The target is a metal-dependent transcriptional regulator from Eubacteriales, possibly a single domain of it.

Target sequence: MKLHASGEDYLETILVLQKKLGMVRSVDVARHMEVSKPSVCNAVATLRDGGFLTMDEDHFLHLTDVGREVAEEAYTNYAQRESDRYGDRPHGFDNDKRDKSVY

Starting minibinder sequence: PSEEERQRILRKLQEVMDFLEAKGMYEKRNRVRKLYELIKNGDADAMEYQLARLLIRYYEKRM

A model of the two together, with the target as the first chain:
């Protein structure tokens, strides 16, 4: 369980899960980050109020332009750091090359 | 955050709100204002300060 997850962590997670699952709900985020559902709900509400994401009537989460750019920058910085540490493939969503076309 | 950092954030958020208002983006400006008020009133938590810094960084590239 994470003791304190940042707004960037949530946005990055939503970005990653959207590419893997196509549609993301708070439960998917909670499971992936191993954070309690109430904590996710609170973080999502804060991110919505700030204009980083929206939630549709079926409760799927969608990144706004602001949220997507923040998430992509956070992911890029993480990928660069991991590449430096492990010396593996440069950045990106290289888990599966087919994933690059999923939105 | 330090009082200097808090005041810096408040000044930068004001610049963002002014920019958004000038662009006619009133809904976005109102969301930034909500965050500004939380920080000004001492009601913002750590995540809200972090989000403020992220908004400032995002809009500085566009101003």
């Amino acid at each position: 369980m994470k003791l304190h997850a940042s707004g960037e962590d949530y946005l990055e997670t939503i970005l990653v899960l959207q590419k893997k699952l196509g549609m993301v709900r708070s439960v998917d985020v909670a499971r992936h980050m191993e954070v309690s559902k109430p904590s996710v709900c609170n973080a999502v509400a804060t991110l919505r109020d700030g204009g980083f994401l929206t939630m549709d009537e079926d409760h799927f989460l969608h990144l706004t332009d602001v949220g997507r750019e923040v998430a992509e920058e956070a992911y890029t910085n993480y990928a660069q750091r991991e590449s430096d540490r492990y010396g593996d493939r440069p950045h990106g969503f290289d888990n599966d090359k087919r994933d690059k076309s999923v939105y | 955050p330090s009082e200097e950092e808090r005041q810096r954030i408040l000044r930068k958020l004001q610049e963002v709100m002014d920019f958004l208002e000038a662009k006619g983006m009133y809904e976005k400006r109102n969301r930034v204002r909500k965050l500004y008020e939380l920080i000004k009133n001492g009601d913002a938590d750590a995540m809200e300060y972090q989000l403020a810094r992220l908004l400032i960084r995002y809009y500085e590239k566009r101003m």

Every structure and binding effect described here is computed, and none is measured.

The starting binder is the first baseline, the best design so far against which each swap is judged. The first swap is R31W in binder helix 2, where arginine hydrogen-bonds to the backbone of target R48. If the binder is edited this way, it is predicted to bind far less strongly. No reliable pose emerges. A rigid indole probably cannot reach the backbone as the long, flexible arginine does.

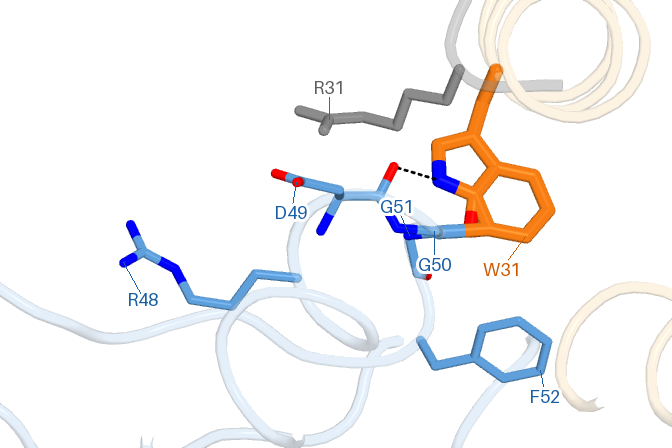
R31W near target R48, D49 and G50, with the old side chain gray, the new one orange and target residues blue. The close-ups each come from a single predicted structure, whose polar contacts are dashed; only those that persist from model to model count as bonds in the text.

L54M changes a helix 3 leucine that rests against target E8, F52 and V70. Flag on L54M: a predicted loss of affinity. Methionine keeps those neighbors and also reaches target G7, so touching more is not enough. Its flexible, unbranched chain may fill the space less snugly.

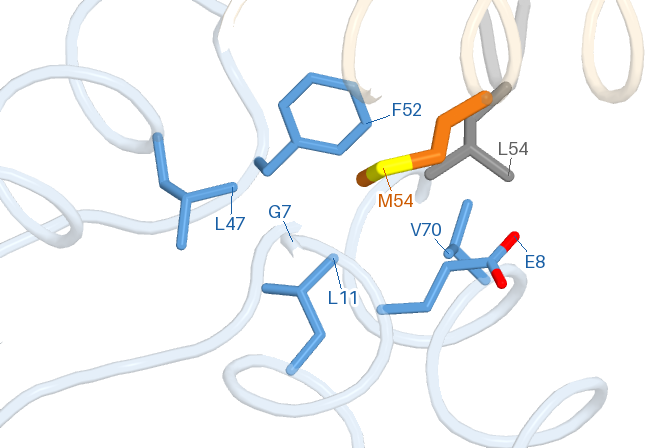
L54M among target G7, E8, F52 and V70.

Next comes R57H, in helix 3, where arginine forms a salt bridge with target E73. Once R57H is introduced, the binder is expected to hold more weakly. Histidine offers E73 only a hydrogen bond, and binder K34 loses its salt bridge to target D49. A short, mostly neutral side chain likely suits this acidic patch less well.

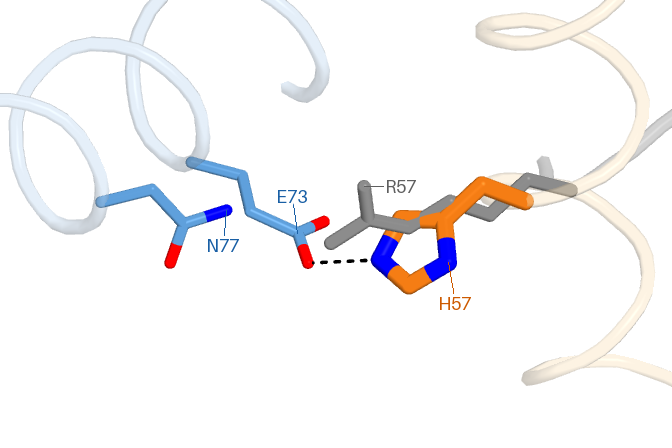
R57H beside target E73 and N77.

Binder L51, in helix 3, lies against target T46, L47 and F52. If it is edited by L51F, predicted binding becomes much weaker. The model cannot place the binder with confidence, which suggests that the ring is too bulky for this spot.

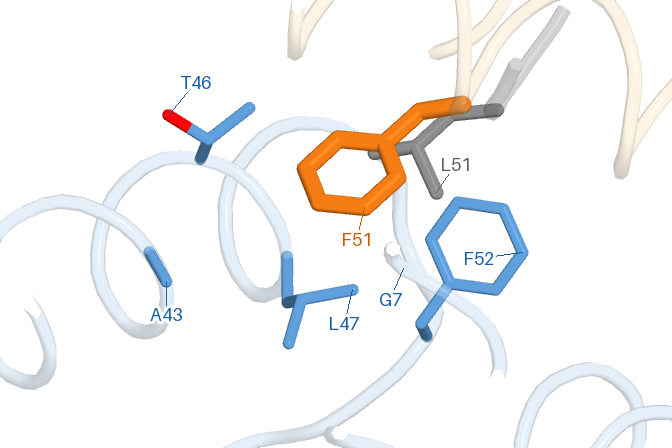
L51F facing target T46, L47 and F52.

L51A replaces the same leucine, with its contacts to target T46, L47 and F52, by alanine. Flag on L51A: a predicted gain in affinity. Alanine only grazes T46 and F52. It favors helices, and its small size may let helix 3 settle more comfortably on the target. This design becomes the baseline.

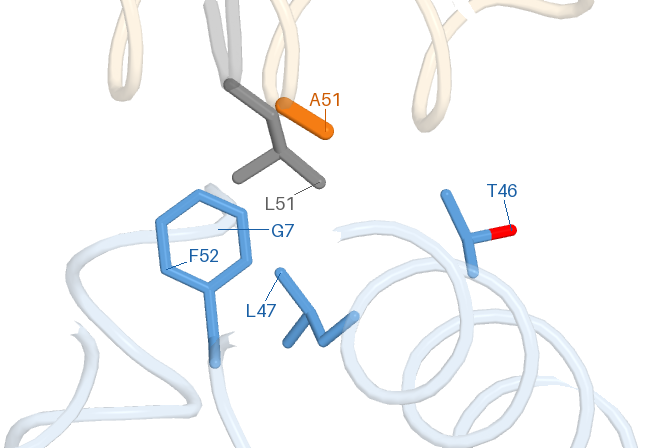
L51A near target T46, L47 and F52.

Binder Q50, in helix 3, sits against target S6 and hydrogen-bonds to the backbone of target G7. Once Q50K is introduced, the binder is modelled as far weaker. Its position on the target becomes uncertain. Lysine cannot accept a hydrogen bond as an amide can, and its charge may be unwelcome at the start of the target's helix.

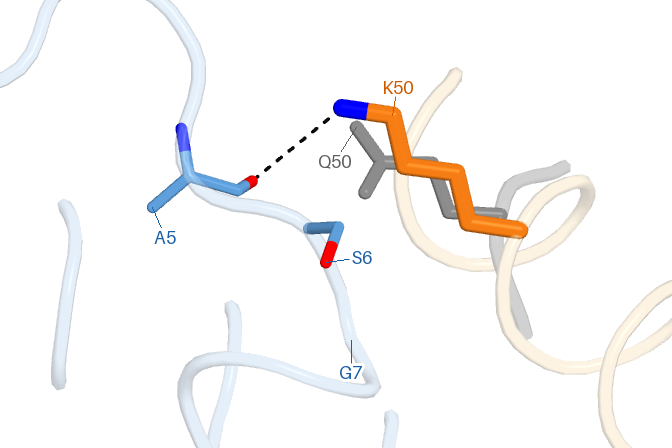
Q50K next to target A5, S6 and G7.

Further along helix 3, Y58W replaces a tyrosine that leans on target V66 and E69. With this swap, the binder is predicted to bind much less strongly. No dependable complex results. Tryptophan is still aromatic, but its wider ring system may not fit where tyrosine lies.

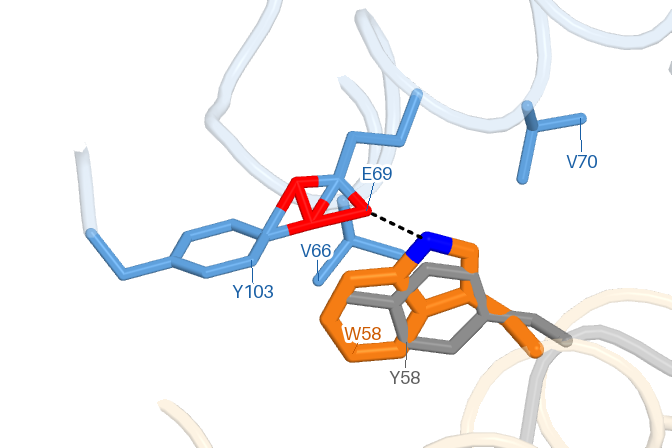
Y58W beside target V66, E69 and V70.

L54V returns to binder L54, which in this baseline touches target G7, E8, F52 and V70. Flag on L54V: a large predicted affinity loss. The binder finds no convincing placement. Valine is shorter and branches next to the backbone, so it probably leaves a gap while also favoring the helix less.

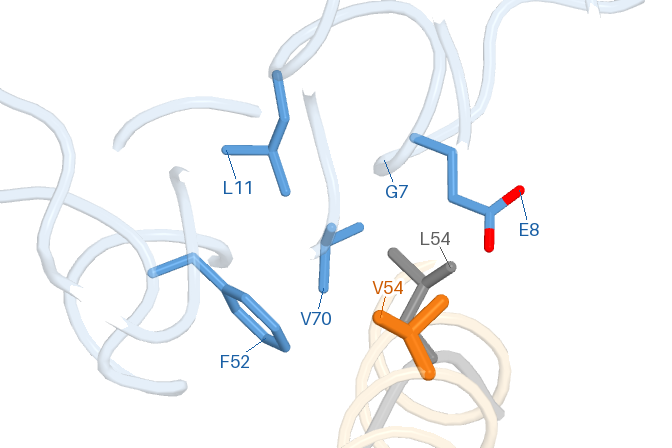
L54V among target G7, E8, F52 and V70.

L54F puts an aromatic ring in place of that leucine against target G7, E8, F52 and V70. Once it is introduced, the computed binding is far weaker. The pose is again unreliable. With methionine, valine and phenylalanine all falling short, the site appears to select for leucine's shape as well as its hydrophobicity.

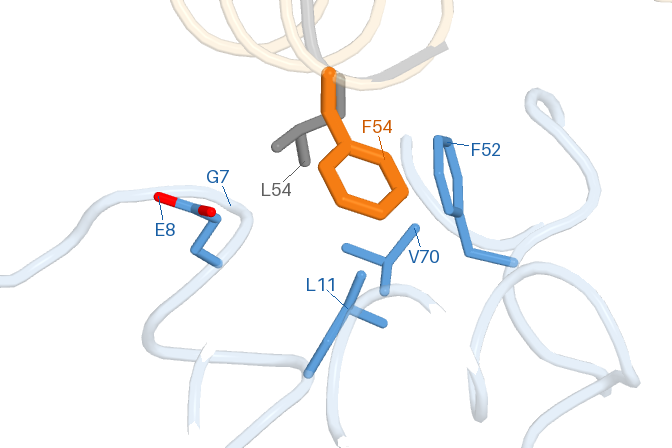
L54F laid onto the baseline's pose, with target G7, E8, F52 and V70.

Binder M47, early in helix 3, nestles among target G7, Y10, A43 and T46. If the binder is edited by M47V, it is expected to bind far less strongly. The prediction settles on no clear arrangement. Valine likely lacks the reach and flexibility to span these residues.

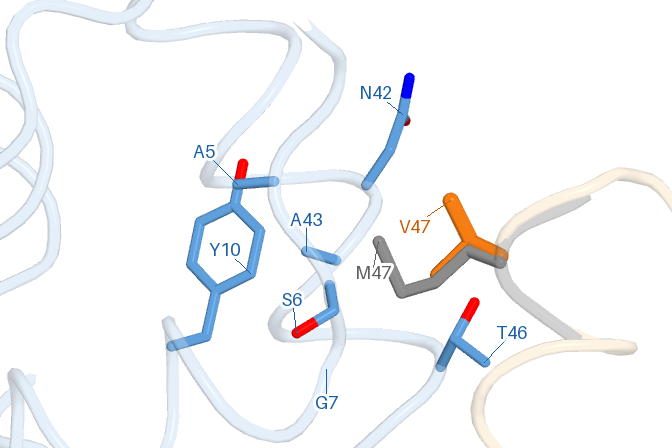
M47V near target G7, Y10, A43 and T46.

Y58L exchanges the tyrosine on target V66 and E69 for an aliphatic side chain. Flag on Y58L: a steep drop in predicted affinity. There is no trustworthy pose to inspect. Since tryptophan also fares badly, the size of tyrosine's flat ring, and perhaps its hydroxyl, seems to matter.

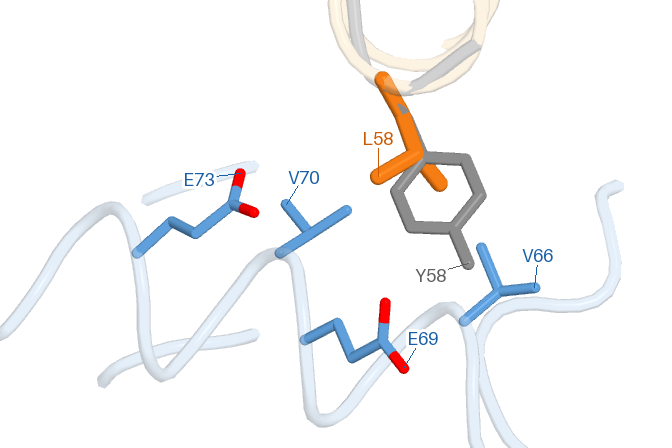
Y58L overlaid on the baseline's pose, with target V66, E69, V70 and E73.

Near the end of helix 3, binder K61 forms a salt bridge with target E73. Once K61E reverses the charge, the binder is predicted to be much weaker. The docking becomes doubtful. A glutamate here would face E73, with target E69 nearby, so repulsion is the likely cause.

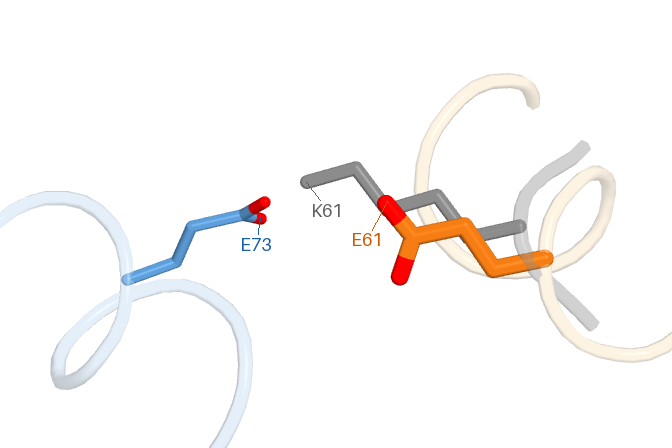
K61E opposite target E73.

Binder E48, in helix 3, touches target T46. If the binder is edited by E48Y, it is predicted to bind about as strongly. Tyrosine keeps T46 and both contacts and hydrogen-bonds to target D49. Elsewhere, binder K28 pairs with target D65, binder K34 rests on D49, and binder L35 meets target G50. These additions bring no clear benefit, and the baseline stays.

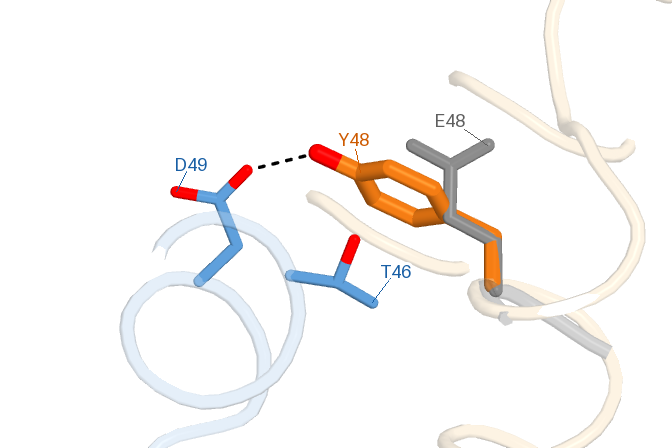
E48Y beside target T46 and D49.

E48V places valine at the same site, where glutamate touches target T46. Flag on E48V: a large predicted affinity gain. Valine still touches only T46, while in helix 2, binder R31 and L35 gain contact with target G50, and binder K34 with target D49. Removing a negative charge near D49 may help, but tyrosine does that too, so valine's compact nonpolar shape probably matters as well. This design, carrying L51A and E48V, becomes the baseline.

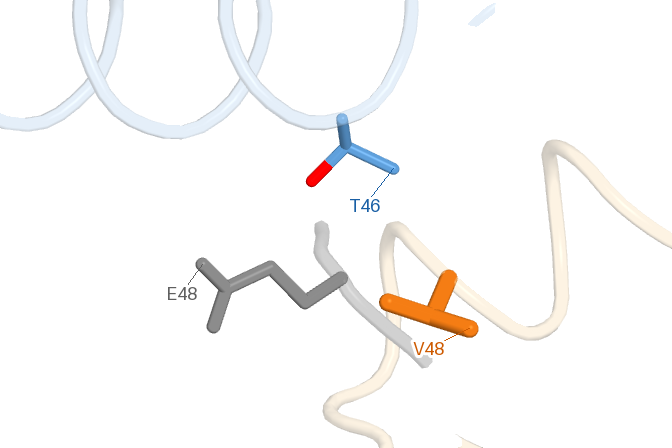
E48V against target T46.

L54F is now tried on this baseline, where the leucine still contacts target G7, E8, F52 and V70. Once it is introduced, the binder is again far weaker in the prediction. No credible pose is found, so the change at binder position 48 does not appear to make room for a ring here.

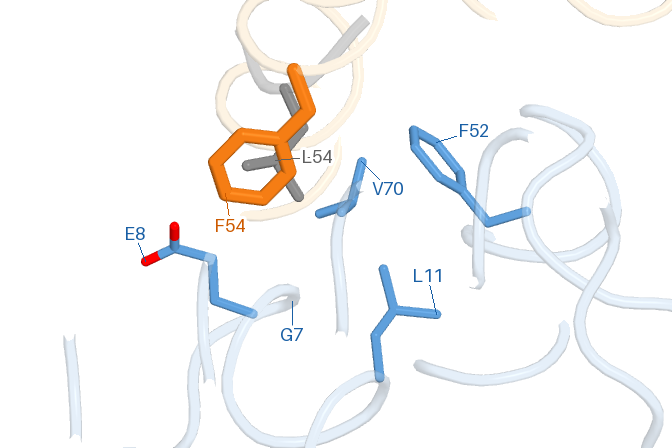
L54F with target G7, E8, L11, F52 and V70.

V16I lies in binder helix 1, where valine has no lasting contact with the target. With this swap, the binder is expected to bind about as strongly. Isoleucine also stays clear of the target. Binder R31 loses its contact with target D49, binder L55 its contact with target G50, and binder Y58 its hydrogen bond to target E69. These distant shifts have no evident explanation, and the baseline is kept.

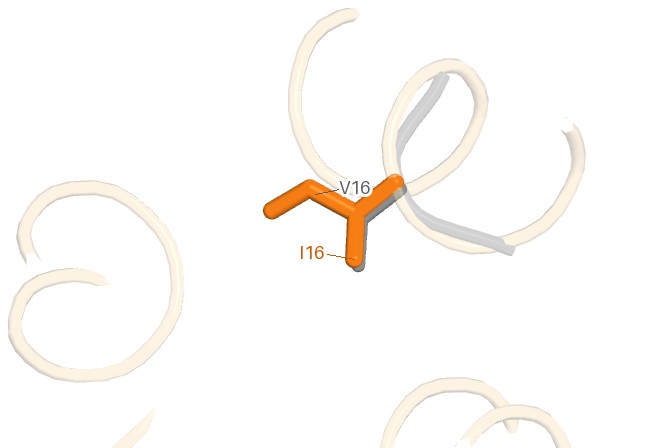
V16I, with no target residue close enough to be drawn.

A51F replaces the binder alanine that lightly brushes target T46 and F52. Flag on A51F: a large loss of predicted affinity. The ring contacts target G7, T46, L47 and F52, but its neighbors lose ground: binder M47 leaves target G7, binder Q50 no longer rests on target S6, and binder L54 leaves target V70. Phenylalanine seems to wedge the helix away, consistent with alanine outdoing leucine here.

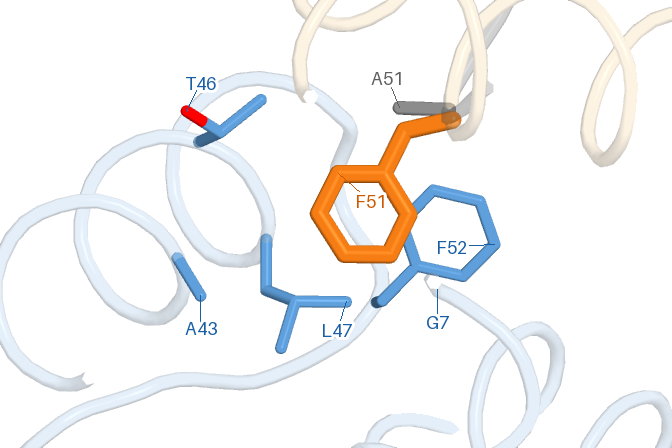
A51F among target G7, T46, L47 and F52.

K61Y replaces the binder lysine that pairs with target E73. Once it is introduced, the binder is predicted to be neither clearly tighter nor clearly weaker. Tyrosine makes no steady contact with the target. The salt bridge therefore looks dispensable in this baseline, which suggests that K61E suffers mainly from its added negative charge. The swap is not carried forward.

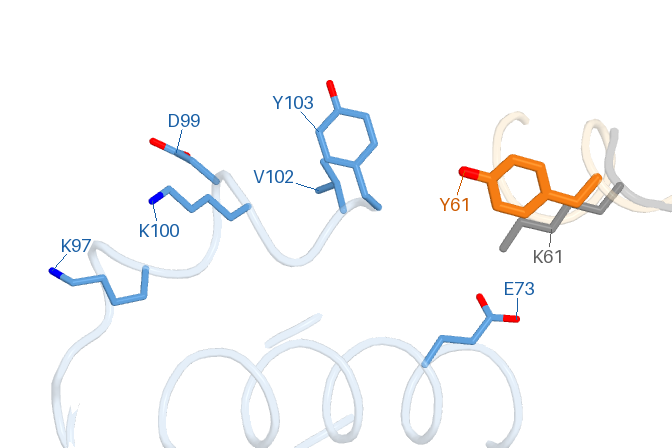
K61Y near target E73, V102 and Y103.

The best design overall carries L51A and E48V. It is predicted to bind far better than the starting binder, and its modelled interface is confident.

Final sequence: PSEEERQRILRKLQEVMDFLEAKGMYEKRNRVRKLYELIKNGDADAMVYQAARLLIRYYEKRM

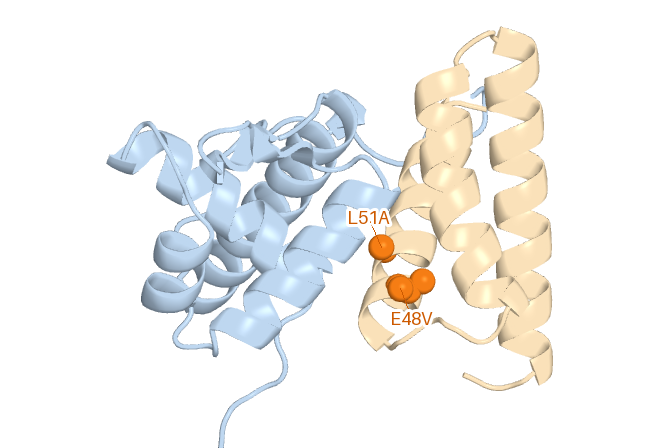
The final complex, with the target pale blue, the binder pale orange and the side chains that differ from the start as orange spheres.

For this target, the predictions favor a closely fitted helix 3. Binder position 47 suits a long, flexible methionine among target G7, Y10, A43 and T46, and position 50 a glutamine that bonds to the G7 backbone. Position 54 prefers leucine against target F52 and V70, and position 58 tyrosine across target V66, E69 and V70. Small nonpolar side chains do best over target T46, with valine at binder position 48 and alanine at 51.

Around this core, the models favor basic residues facing the target's acidic ones. In the final design, binder K28 pairs with target D65, K34 with D49, R57 with E8, K61 with E73 and R62 with E69, although K28, K34 and R62 are never swapped. Arginine is preferred to histidine at binder position 57 and to tryptophan at 31, where it ends up lying along target D49, G50 and G51. Binder position 61 tolerates a neutral tyrosine.

The predictions argue against phenylalanine at binder positions 51 and 54, valine at 47 and 54, methionine at 54, tryptophan or leucine at 58, lysine at 50 and a negative charge at 61. They reward side chains that fit the available space, and extra contacts alone do not reliably improve predicted binding.